The target is the bacterial UPF0234 protein IMW88_02080.

Target sequence: MPSFDIVSRADLQLIDNAVNITRKEIANRFDFKDVPVELDLRKKEHLLVITTESEMKLNQIIDVLLSRTMRQGVDVKMYDLSKPVEPTGKLIRKTIPIRNGLSQEEAKKLVKYIKELGLKVQASVMDDMVRVSGKKIDDLQTVIQHCKKAPFDFALQFVNMKS

Starting nanobody, numbered sequentially along the chain: DVQLVESGGGSVQAGGSLRLSCAASGKTSNIQRVGWFRQAPGKEREGVAAGYVGVDLTYYADSVKGRFTVSLDNAENTVYLQMNSLKPEDTALYYCAATRFIGRDALKPEAYDYWGQGTQVTVSS

Computed backbone of the complex, before any changes:
Amino acid sequence: MPSFDIVSRADLQLIDNAVNITRKEIANRFDFKDVPVELDLRKKEHLLVITTESEMKLNQIIDVLLSRTMRQGVDVKMYDLSKPVEPTGKLIRKTIPIRNGLSQEEAKKLVKYIKELGLKVQASVMDDMVRVSGKKIDDLQTVIQHCKKAPFDFALQFVNMKS
Amino acid sequence: DVQLVESGGGSVQAGGSLRLSCAASGKTSNIQRVGWFRQAPGKEREGVAAGYVGVDLTYYADSVKGRFTVSLDNAENTVYLQMNSLKPEDTALYYCAATRFIGRDALKPEAYDYWGQGTQVTVSS
């Protein structure tokens, strides 16, 4: 039976590329001369930790990071920017979780949305992803197109298409 | 292509509050960042605040941090600037601006593609 999976999981190699380009760009900016900057991508933990001297500098670093992430083809909603900035000695630190799977609530929203499309498909929550199956590949493609246009506040990727 | 219309300006006593609105229309789907700017007579236009579409990130000039709050309502294509504890030095013409491109300083006018006409804010002592 034709099927595909909906996930919210970044390609960490593409994120690593964006982080590396961000480090290089920031290091070459005159306004960052003598400014401490550390971007620490902890791939196994799905965390990006940024340390610098002020929120002004932090926000400039994040602006560059978002730009470079988009150029890698990664949806910037993969970054969770909601955590507050924390002091660390004379510096500040921002911990940025990178989305690694759909939450239970996000997966339920996705299933509900797909169900309301009225197509002959089945959508089910499978741990941290949603599996969609149906007899017609055209229906599966229609689900994908609607999900791409939906106003979710989380990023989606469509993978593992089976005929 | 994108049109921005500010509203909510006016006169207020020092210590008061105002809420500015910026309604966006046209081809807004590619907008990545919205900023608020102000220009007092005889001064350069300066960045006040910025908000990013689709992510929880905001940016404030030091002079307004803790007093001003930017927020975005994507459903209504509207951006707000809540201005609290207003001071006479906040008197200026306030502009909304938007851009499709980020990676440049959010408080610099050169980083923005689209501009509104401005709304006057006057704070008397």
């Amino acid at each position: 039976m034709p099927s595909f999976d909906i996930v919210s999981r970044a390609d960490l190699q593409l994120i690593d590329n964006a982080v590396n380009i961000t480090r290089k760009e920031i290091a070459n900016r005159f306004d960052f001369k003598d400014v401490p900057v550390e971007l620490d991508l902890r791939k196994k933990e799905h965390l990006l930790v940024i340390t610098t001297e002020s929120e002004m500098k932090l926000n400039q670093i994040i602006d560059v990071l978002l730009s470079r992430t988009m150029r890698q083809g990664v949806d910037v909603k993969m970054y969770d920017l909601s955590k507050p900035v924390e002091p660390t000695g004379k510096l500040i630190r921002k911990t940025i979780p990178i989305r690694n799977g759909l939450s239970q609530e996000e997966a339920k929203k996705l299933v509900k949305y797909i169900k309301e499309l009225g197509l002959k498909v089945q959508a089910s929550v499978m741990d941290d992803m949603v599996r969609v199956s149906g007899k017609k590949i055209d229906d599966l493609q229609t689900v994908i197109q609607h999900c791409k246009k939906a106003p979710f506040d989380f990023a989606l990727q469509f993978v593992n298409m089976k005929s | 292509d994108v049109q921005l219309v500010e509203s909510g300006g006016g006169s207020v006593q020092a210590g008061g509050s105002l809420r500015l609105s910026c309604a966006a229309s046209g081809k807004t789907s590619n907008i990545q960042r919205v900023g608020w700017f102000r220009q007092a007579p005889g001064k350069e236009r300066e960045g006040v605040a910025a908000g990013y579409v689709g992510v929880d990130l905001t940016y404030y000039a030091d002079s307004v941090k803790g007093r001003f709050t930017v927020s975005l309502d994507n459903a209504e294509n509207t951006v707000y600037l809540q201005m609290n504890s207003l001071k006479p030095e906040d008197t200026a013409l306030y502009y909304c601006a938007a851009t499709r491109f980020i990676g440049r300083d959010a408080l610099k006018p050169e980083a923005y593609d689209y501009w509104g006409q401005g709304t006057q804010v006057t704070v008397s002592s």

All structures and binding changes below are a model's predictions, not measurements.

## Mutant 1

When L57F and T58I in CDR2 and I102T and R104Y in CDR3 were introduced, the predicted complex was far weaker. In the starting binder, L57 lay against target I62, and T58 made a backbone hydrogen bond to target N59. Binder I102 rested on helical target residues L66, S67 and M70, while R104 grazed target D63. The mutant could not be placed reliably. Threonine may have offered too little nonpolar surface at 102, but no swap was isolated.

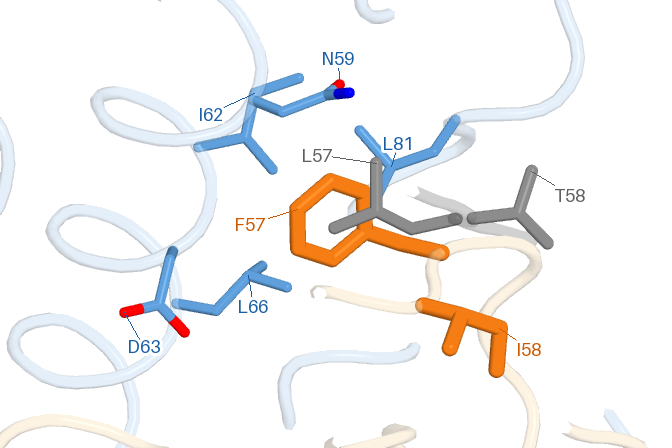
L57F and T58I near target N59, I62 and L66, with old side chains gray, new ones orange and target residues blue. The close-ups each come from a single predicted structure, whose polar contacts are dashed; a bond that most other predictions lack is treated as absent in the text.

## Mutant 2

G54A and D56N, both in CDR2, improved predicted binding. Binder A54 brushed target V76 as well as the K77 that glycine had skimmed, while N56 lost the aspartate's faint contact with target L81 and S82. Elsewhere, binder Q32 settled against target M70 and Y52 against target L66, though L57 and T58 lost their holds. The swapped residues touched so little that the benefit may have come from a resettled loop. This became the running best.

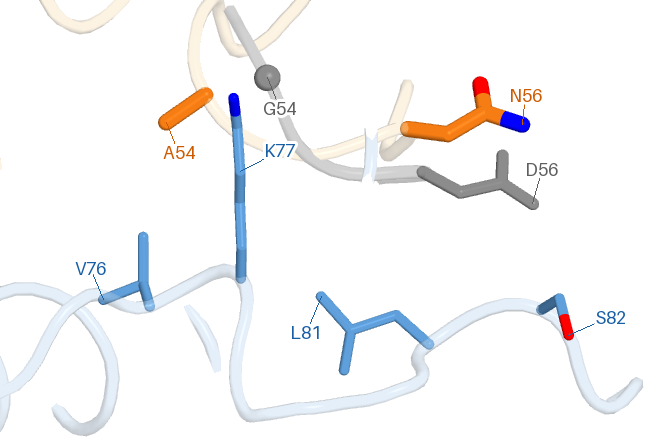
G54A and D56N beside target V76, K77, L81 and S82.

## Mutant 3

With Y52N, L57D and Y59T in CDR2 and D105T in CDR3, the modelled grip on the target was far looser than before. Binder Y52 had hydrogen-bonded to target D63 and covered L66, Y59 had leaned on target N59, and D105 had hydrogen-bonded to target Q60. No trustworthy pose emerged. Shrinking both aromatic residues while placing a charge at 57, near hydrophobic target I62, L66 and L81, plausibly stripped away nonpolar contact.

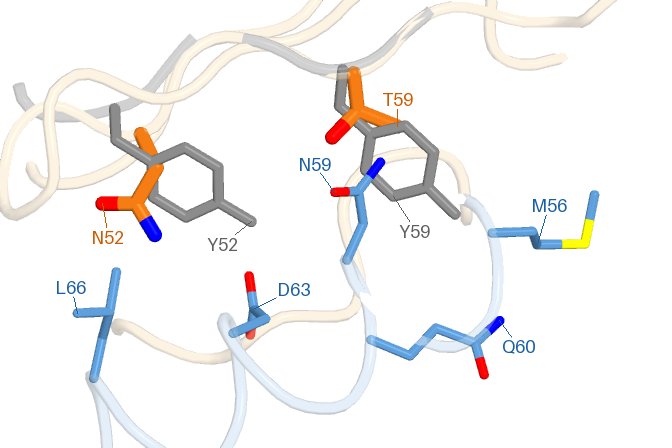
Y52N and Y59T, laid onto the earlier pose, near target N59, D63 and L66.

## Mutant 4

Benchmarked against the running best, the variant with Q32N in CDR1, Y59L in CDR2, and A106W and L107F in CDR3 ranked higher for predicted binding. Binder N32 and L59 kept their predecessors' contacts with target M70 and N59, respectively, and W106 found no steady partner. Unlike the leucine, F107 reached target M56, whose flexible nonpolar side chain suits an aromatic ring. Binder D105 also gained a salt bridge to target R29, though it sat near the like-charged target D31. Either gain may have helped, and all four swaps were carried forward.

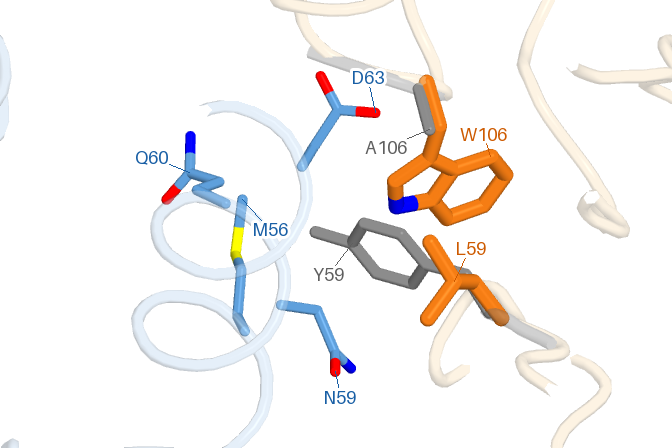
Y59L and A106W near target M56, N59, Q60 and D63.

## Mutant 5

When Y52W and L57R in CDR2 and R104Y and F107M in CDR3 were introduced, the computed complex was far weaker. The swaps replaced binder Y52, which had met target D63 and L66, and R104, which had a backbone hydrogen bond to D63. They also put a charge where L57 had touched target L81 and removed the ring from target M56. With no dependable pose, the cause remained uncertain.

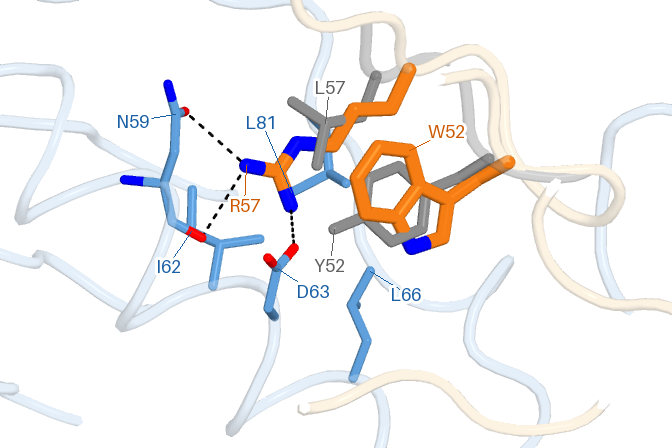
L57R and Y52W near target I62, D63, L66 and L81.

## Mutant 6

A54V, V55T and L59Y in CDR2, with G103I in CDR3, sharply weakened predicted binding. Binder V55 had nestled against target V76 and L81, a hydrophobic spot probably less welcoming to threonine's hydroxyl. Binder G103 had made a backbone hydrogen bond to target D63, a close approach that isoleucine might obstruct. Both explanations are tentative, since the mutant had no convincing placement.

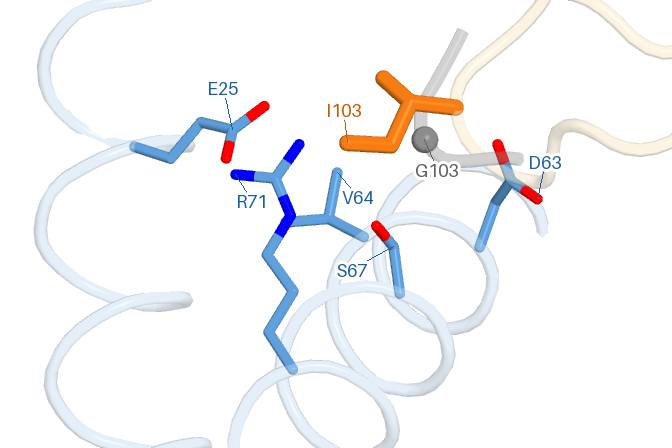
G103I near target D63, V64, S67 and R71.

## Mutant 7

With L57F in CDR2 and I102D, G103E and F107S in CDR3, the predicted grip was looser than before. Binder F57 spread from target L81 onto N59, I62 and L66, and E103 formed salt bridges with target R68 and R71. However, D102 kept only the backbone hydrogen bond to target S67, giving up isoleucine's packing, and S107 let go of target M56. Binder hydrogen bonds from positions 103 and 104 to target D63, and from D105 to target Q60, also vanished. The new contacts apparently could not repay these losses.

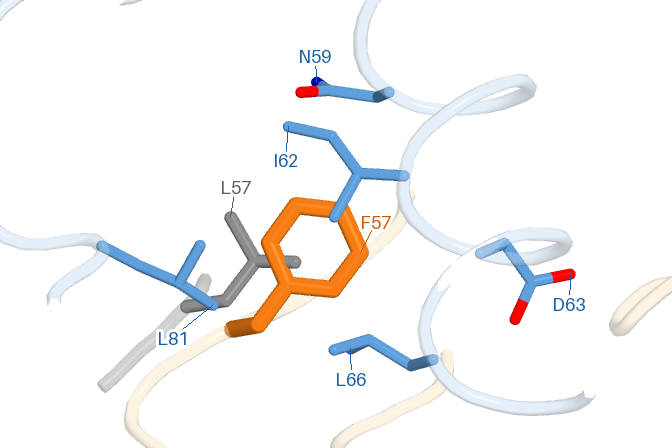
L57F among target N59, I62, L66 and L81.

## Mutant 8

Against the running best, the CDR2 variant with Y52I, A54D, V55D and N56I ranked far lower for predicted binding. Binder positions 54 and 56 had only skirted the target, but Y52 had engaged target D63 and L66, and V55 had met target V76 and L81. No credible pose was found. An aspartate on that nonpolar patch would have to shed water without a compensating partner, which may have contributed.

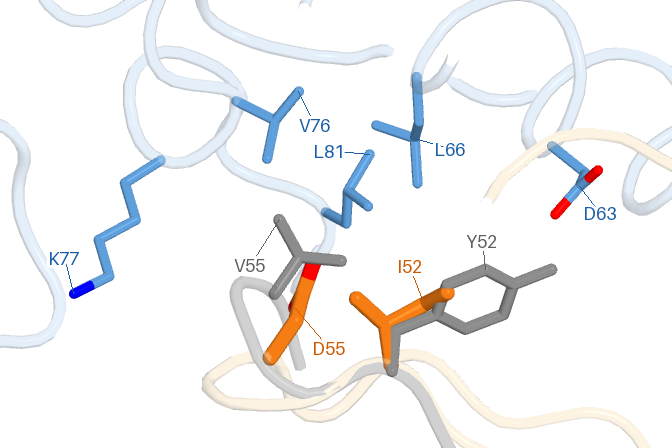
V55D and Y52I, laid onto the earlier pose, near target D63, L66, V76 and L81.

## Mutant 9

When A54V and N56T in CDR2 and R104Y and F107W in CDR3 were introduced, the modelled complex was weaker. The CDR2 positions stayed marginal, and binder Y104 preserved the backbone hydrogen bond to target D63. Binder W107 lay against target Q60 instead of M56, while D105 lost its packing there. The larger ring may have fitted less well. Because a pose survived, neither A54V nor R104Y seemed enough alone to explain the earlier collapses.

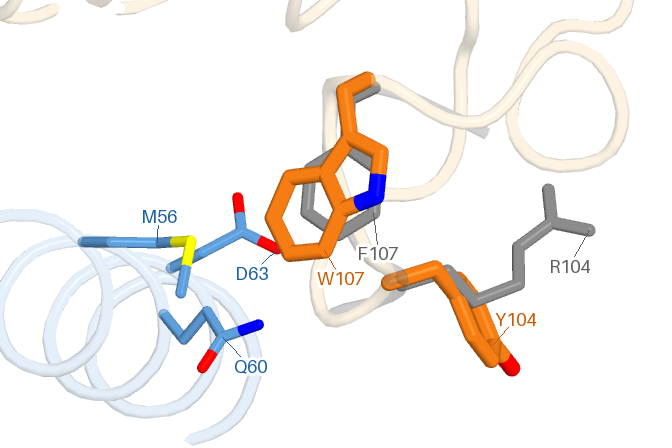
F107W and R104Y near target M56, Q60 and D63.

## Mutant 10

Y52W and L59R, both in CDR2, greatly weakened predicted binding. The binder shifted: W52 met target A27 rather than D63 and L66, and R59 hydrogen-bonded to target N28 where leucine had rested on target N59. The salt bridge from binder framework residue K65 to target E55 broke, and binder N32 and I102 left target M70 and L66. These longer side chains may not have fitted the original site.

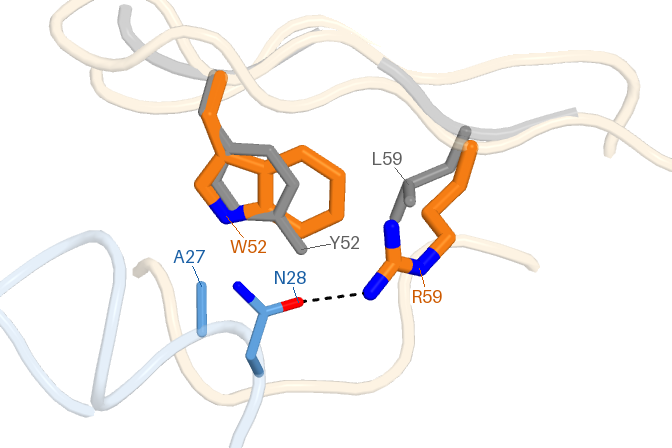
Y52W and L59R near target A27 and N28, with the old binder laid onto the new pose.

## Mutant 11

With N32F in CDR1 and Y52H in CDR2, the computed grip was far looser than before. Binder N32 had touched target M70, and Y52 had bridged target D63 and L66. The mutant yielded no reliable pose. A bulky ring at 32, a shorter one at 52, or their combination could have been responsible.

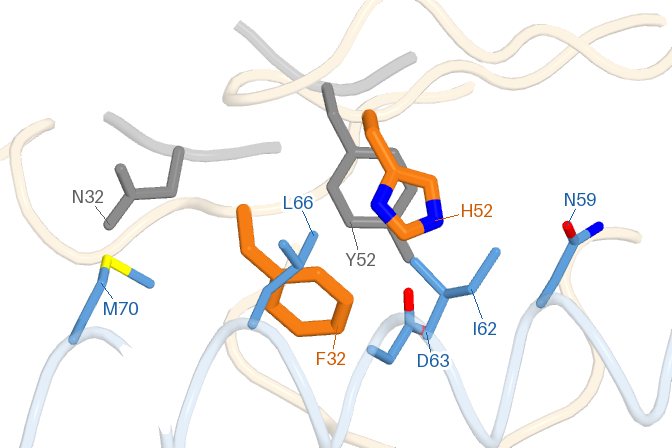
Y52H and N32F near target D63, L66 and M70.

## Mutant 12

Compared with the running best, the variant with Y52L, A54G and V55M in CDR2 and R104A in CDR3 ranked far lower for predicted binding. Leucine could not supply binder Y52's hydrogen bond to target D63, and methionine put a long, flexible chain where compact V55 had met target V76 and L81. The pose was again too uncertain to interpret, but keeping these positions hydrophobic was evidently not sufficient in this combination.

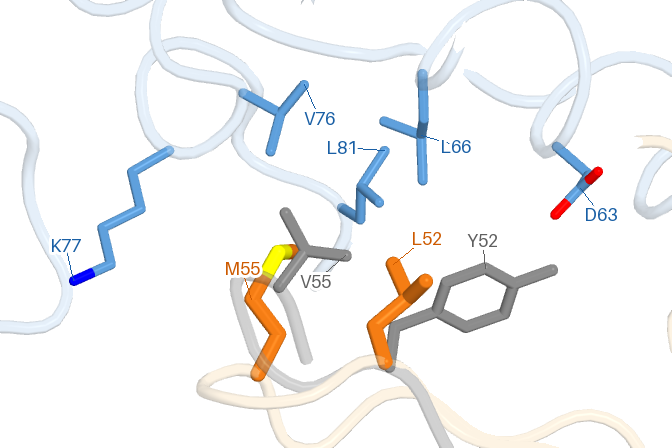
V55M and Y52L, laid onto the earlier pose, near target D63, L66, V76 and L81.

## Mutant 13

When I102L, G103V, R104A and F107L were introduced into CDR3, the predicted complex was weaker. Binder L102 reproduced isoleucine's contacts with target L66, S67 and M70. In contrast, V103 and A104 lost their backbone hydrogen bonds to target D63, and L107 did not reach target M56. The binder's salt bridges to target E55 and R29 went too, despite some new CDR2 packing. As in mutant 7, a side chain at 103 may have held the backbone away from the helix.

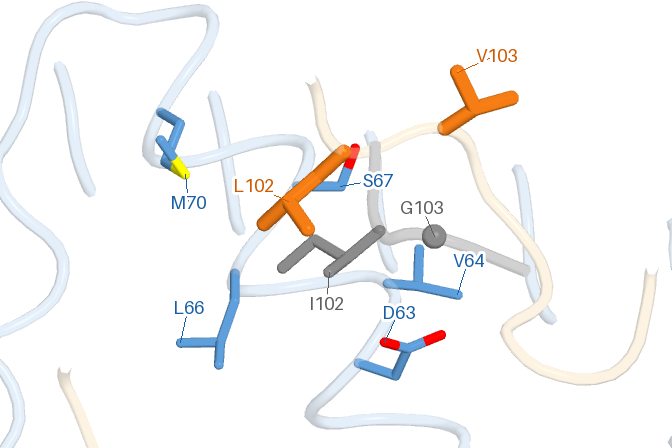
I102L and G103V near target D63, L66, S67 and M70.

## Mutant 14

N30S in CDR1, Y52H in CDR2, and F101K and D105N in CDR3 improved predicted binding. The pose shifted. Binder H52 kept contact with target L66 but gave up the hydrogen bond to target D63, which binder N32 now supplied after leaving target M70. Binder K101 grazed D63, and S30 remained off the interface. Binder N105 moved onto target M56, losing the aspartate's links to target R29 and Q60 but also its likely repulsion from target D31.

Y52H had also appeared in mutant 11, where phenylalanine at 32 could not have made this replacement hydrogen bond. That suggests the two positions cooperate, although no swap was isolated. This became the running best.

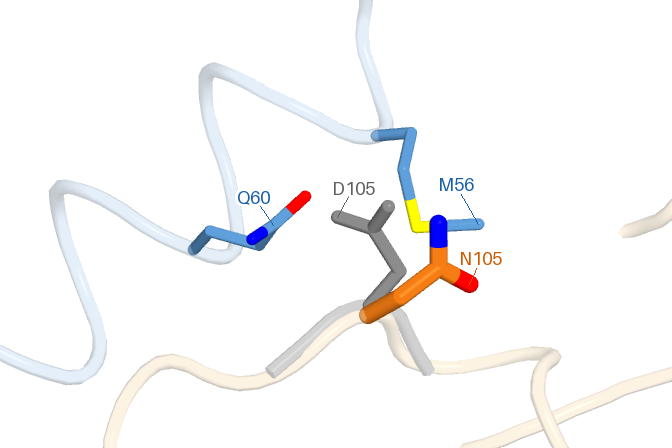
D105N near target M56 and Q60, with the old binder laid onto the new pose.

## Mutant 15

With H52M in CDR2 and N105Y in CDR3, the modelled grip was far looser than before. Binder H52 had rested on target L66 and N105 on target M56, and the mutant had no dependable pose. Both replacements can suit nonpolar partners, so shape may have been the problem: one removed a compact ring and the other added considerable bulk.

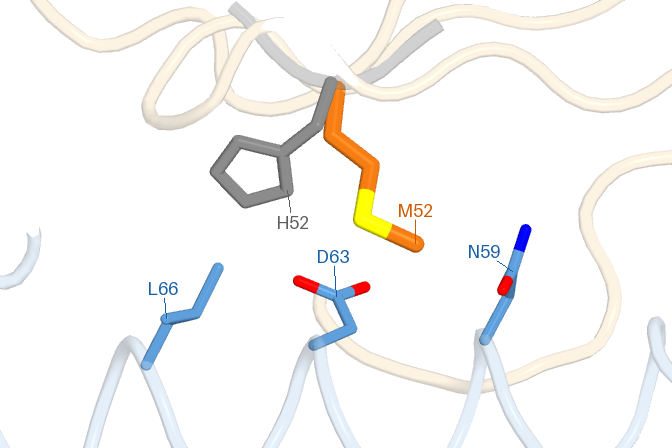
H52M, laid onto the earlier pose, near target N59, D63 and L66.

## Mutant 16

Benchmarked against the running best, the variant with R33K in CDR1, A54M and T58N in CDR2, and R104K in CDR3 ranked about equally for predicted binding. Binder K33 preserved the salt bridge to target D63, and N58 kept the backbone hydrogen bond to target N59. Binder M54 reached target M70, while K104, like the arginine, sat near the positively charged target R29. The chemistry was largely conserved, and the swaps were not kept.

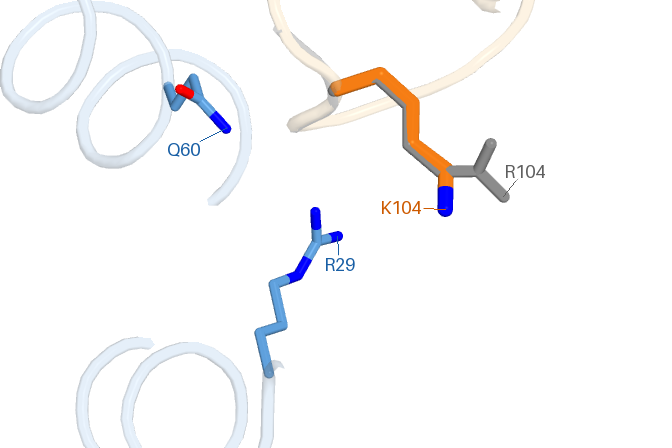
R104K near target R29 and Q60.

## What this target wants

The overall best was mutant 14, predicted with a confident interface and far better binding than the start. It carried N30S, Q32N, Y52H, G54A, D56N, Y59L, F101K, D105N, A106W and L107F.

Final sequence: DVQLVESGGGSVQAGGSLRLSCAASGKTSSINRVGWFRQAPGKEREGVAAGHVAVNLTLYADSVKGRFTVSLDNAENTVYLQMNSLKPEDTALYYCAATRKIGRNWFKPEAYDYWGQGTQVTVSS

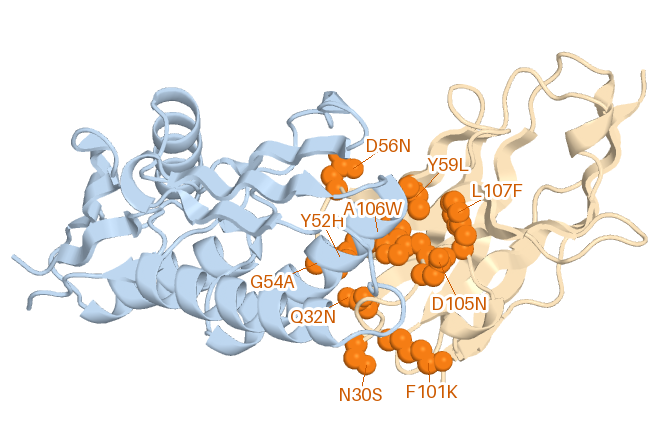
The final complex, with the target pale blue, the binder pale orange and side chains that differ from the start as orange spheres.

The predictions favor surrounding target D63 with polar partners: a positive residue at binder position 33, asparagine at 32, and the backbone of G103, which also bonded to target R29 and Q60. Binder K65 added a salt bridge to target E55, and the backbone at 58 bonded to target N59.

They also favor fitted nonpolar contacts: binder V55 on target L66, V76 and L81, L57 on target I62, and I102 along target D63, V64 and S67. Target M56 was enclosed by binder L59, N105, W106 and F107. At binder position 52, beside target L66, the better designs held tyrosine or, with N32 alongside, histidine.

The predictions argue against other residues at 52, side chains at 103, replacing F107, and charges at 55, 57 or 102. Since swaps always came in groups, these are patterns across mutants rather than verdicts on single residues.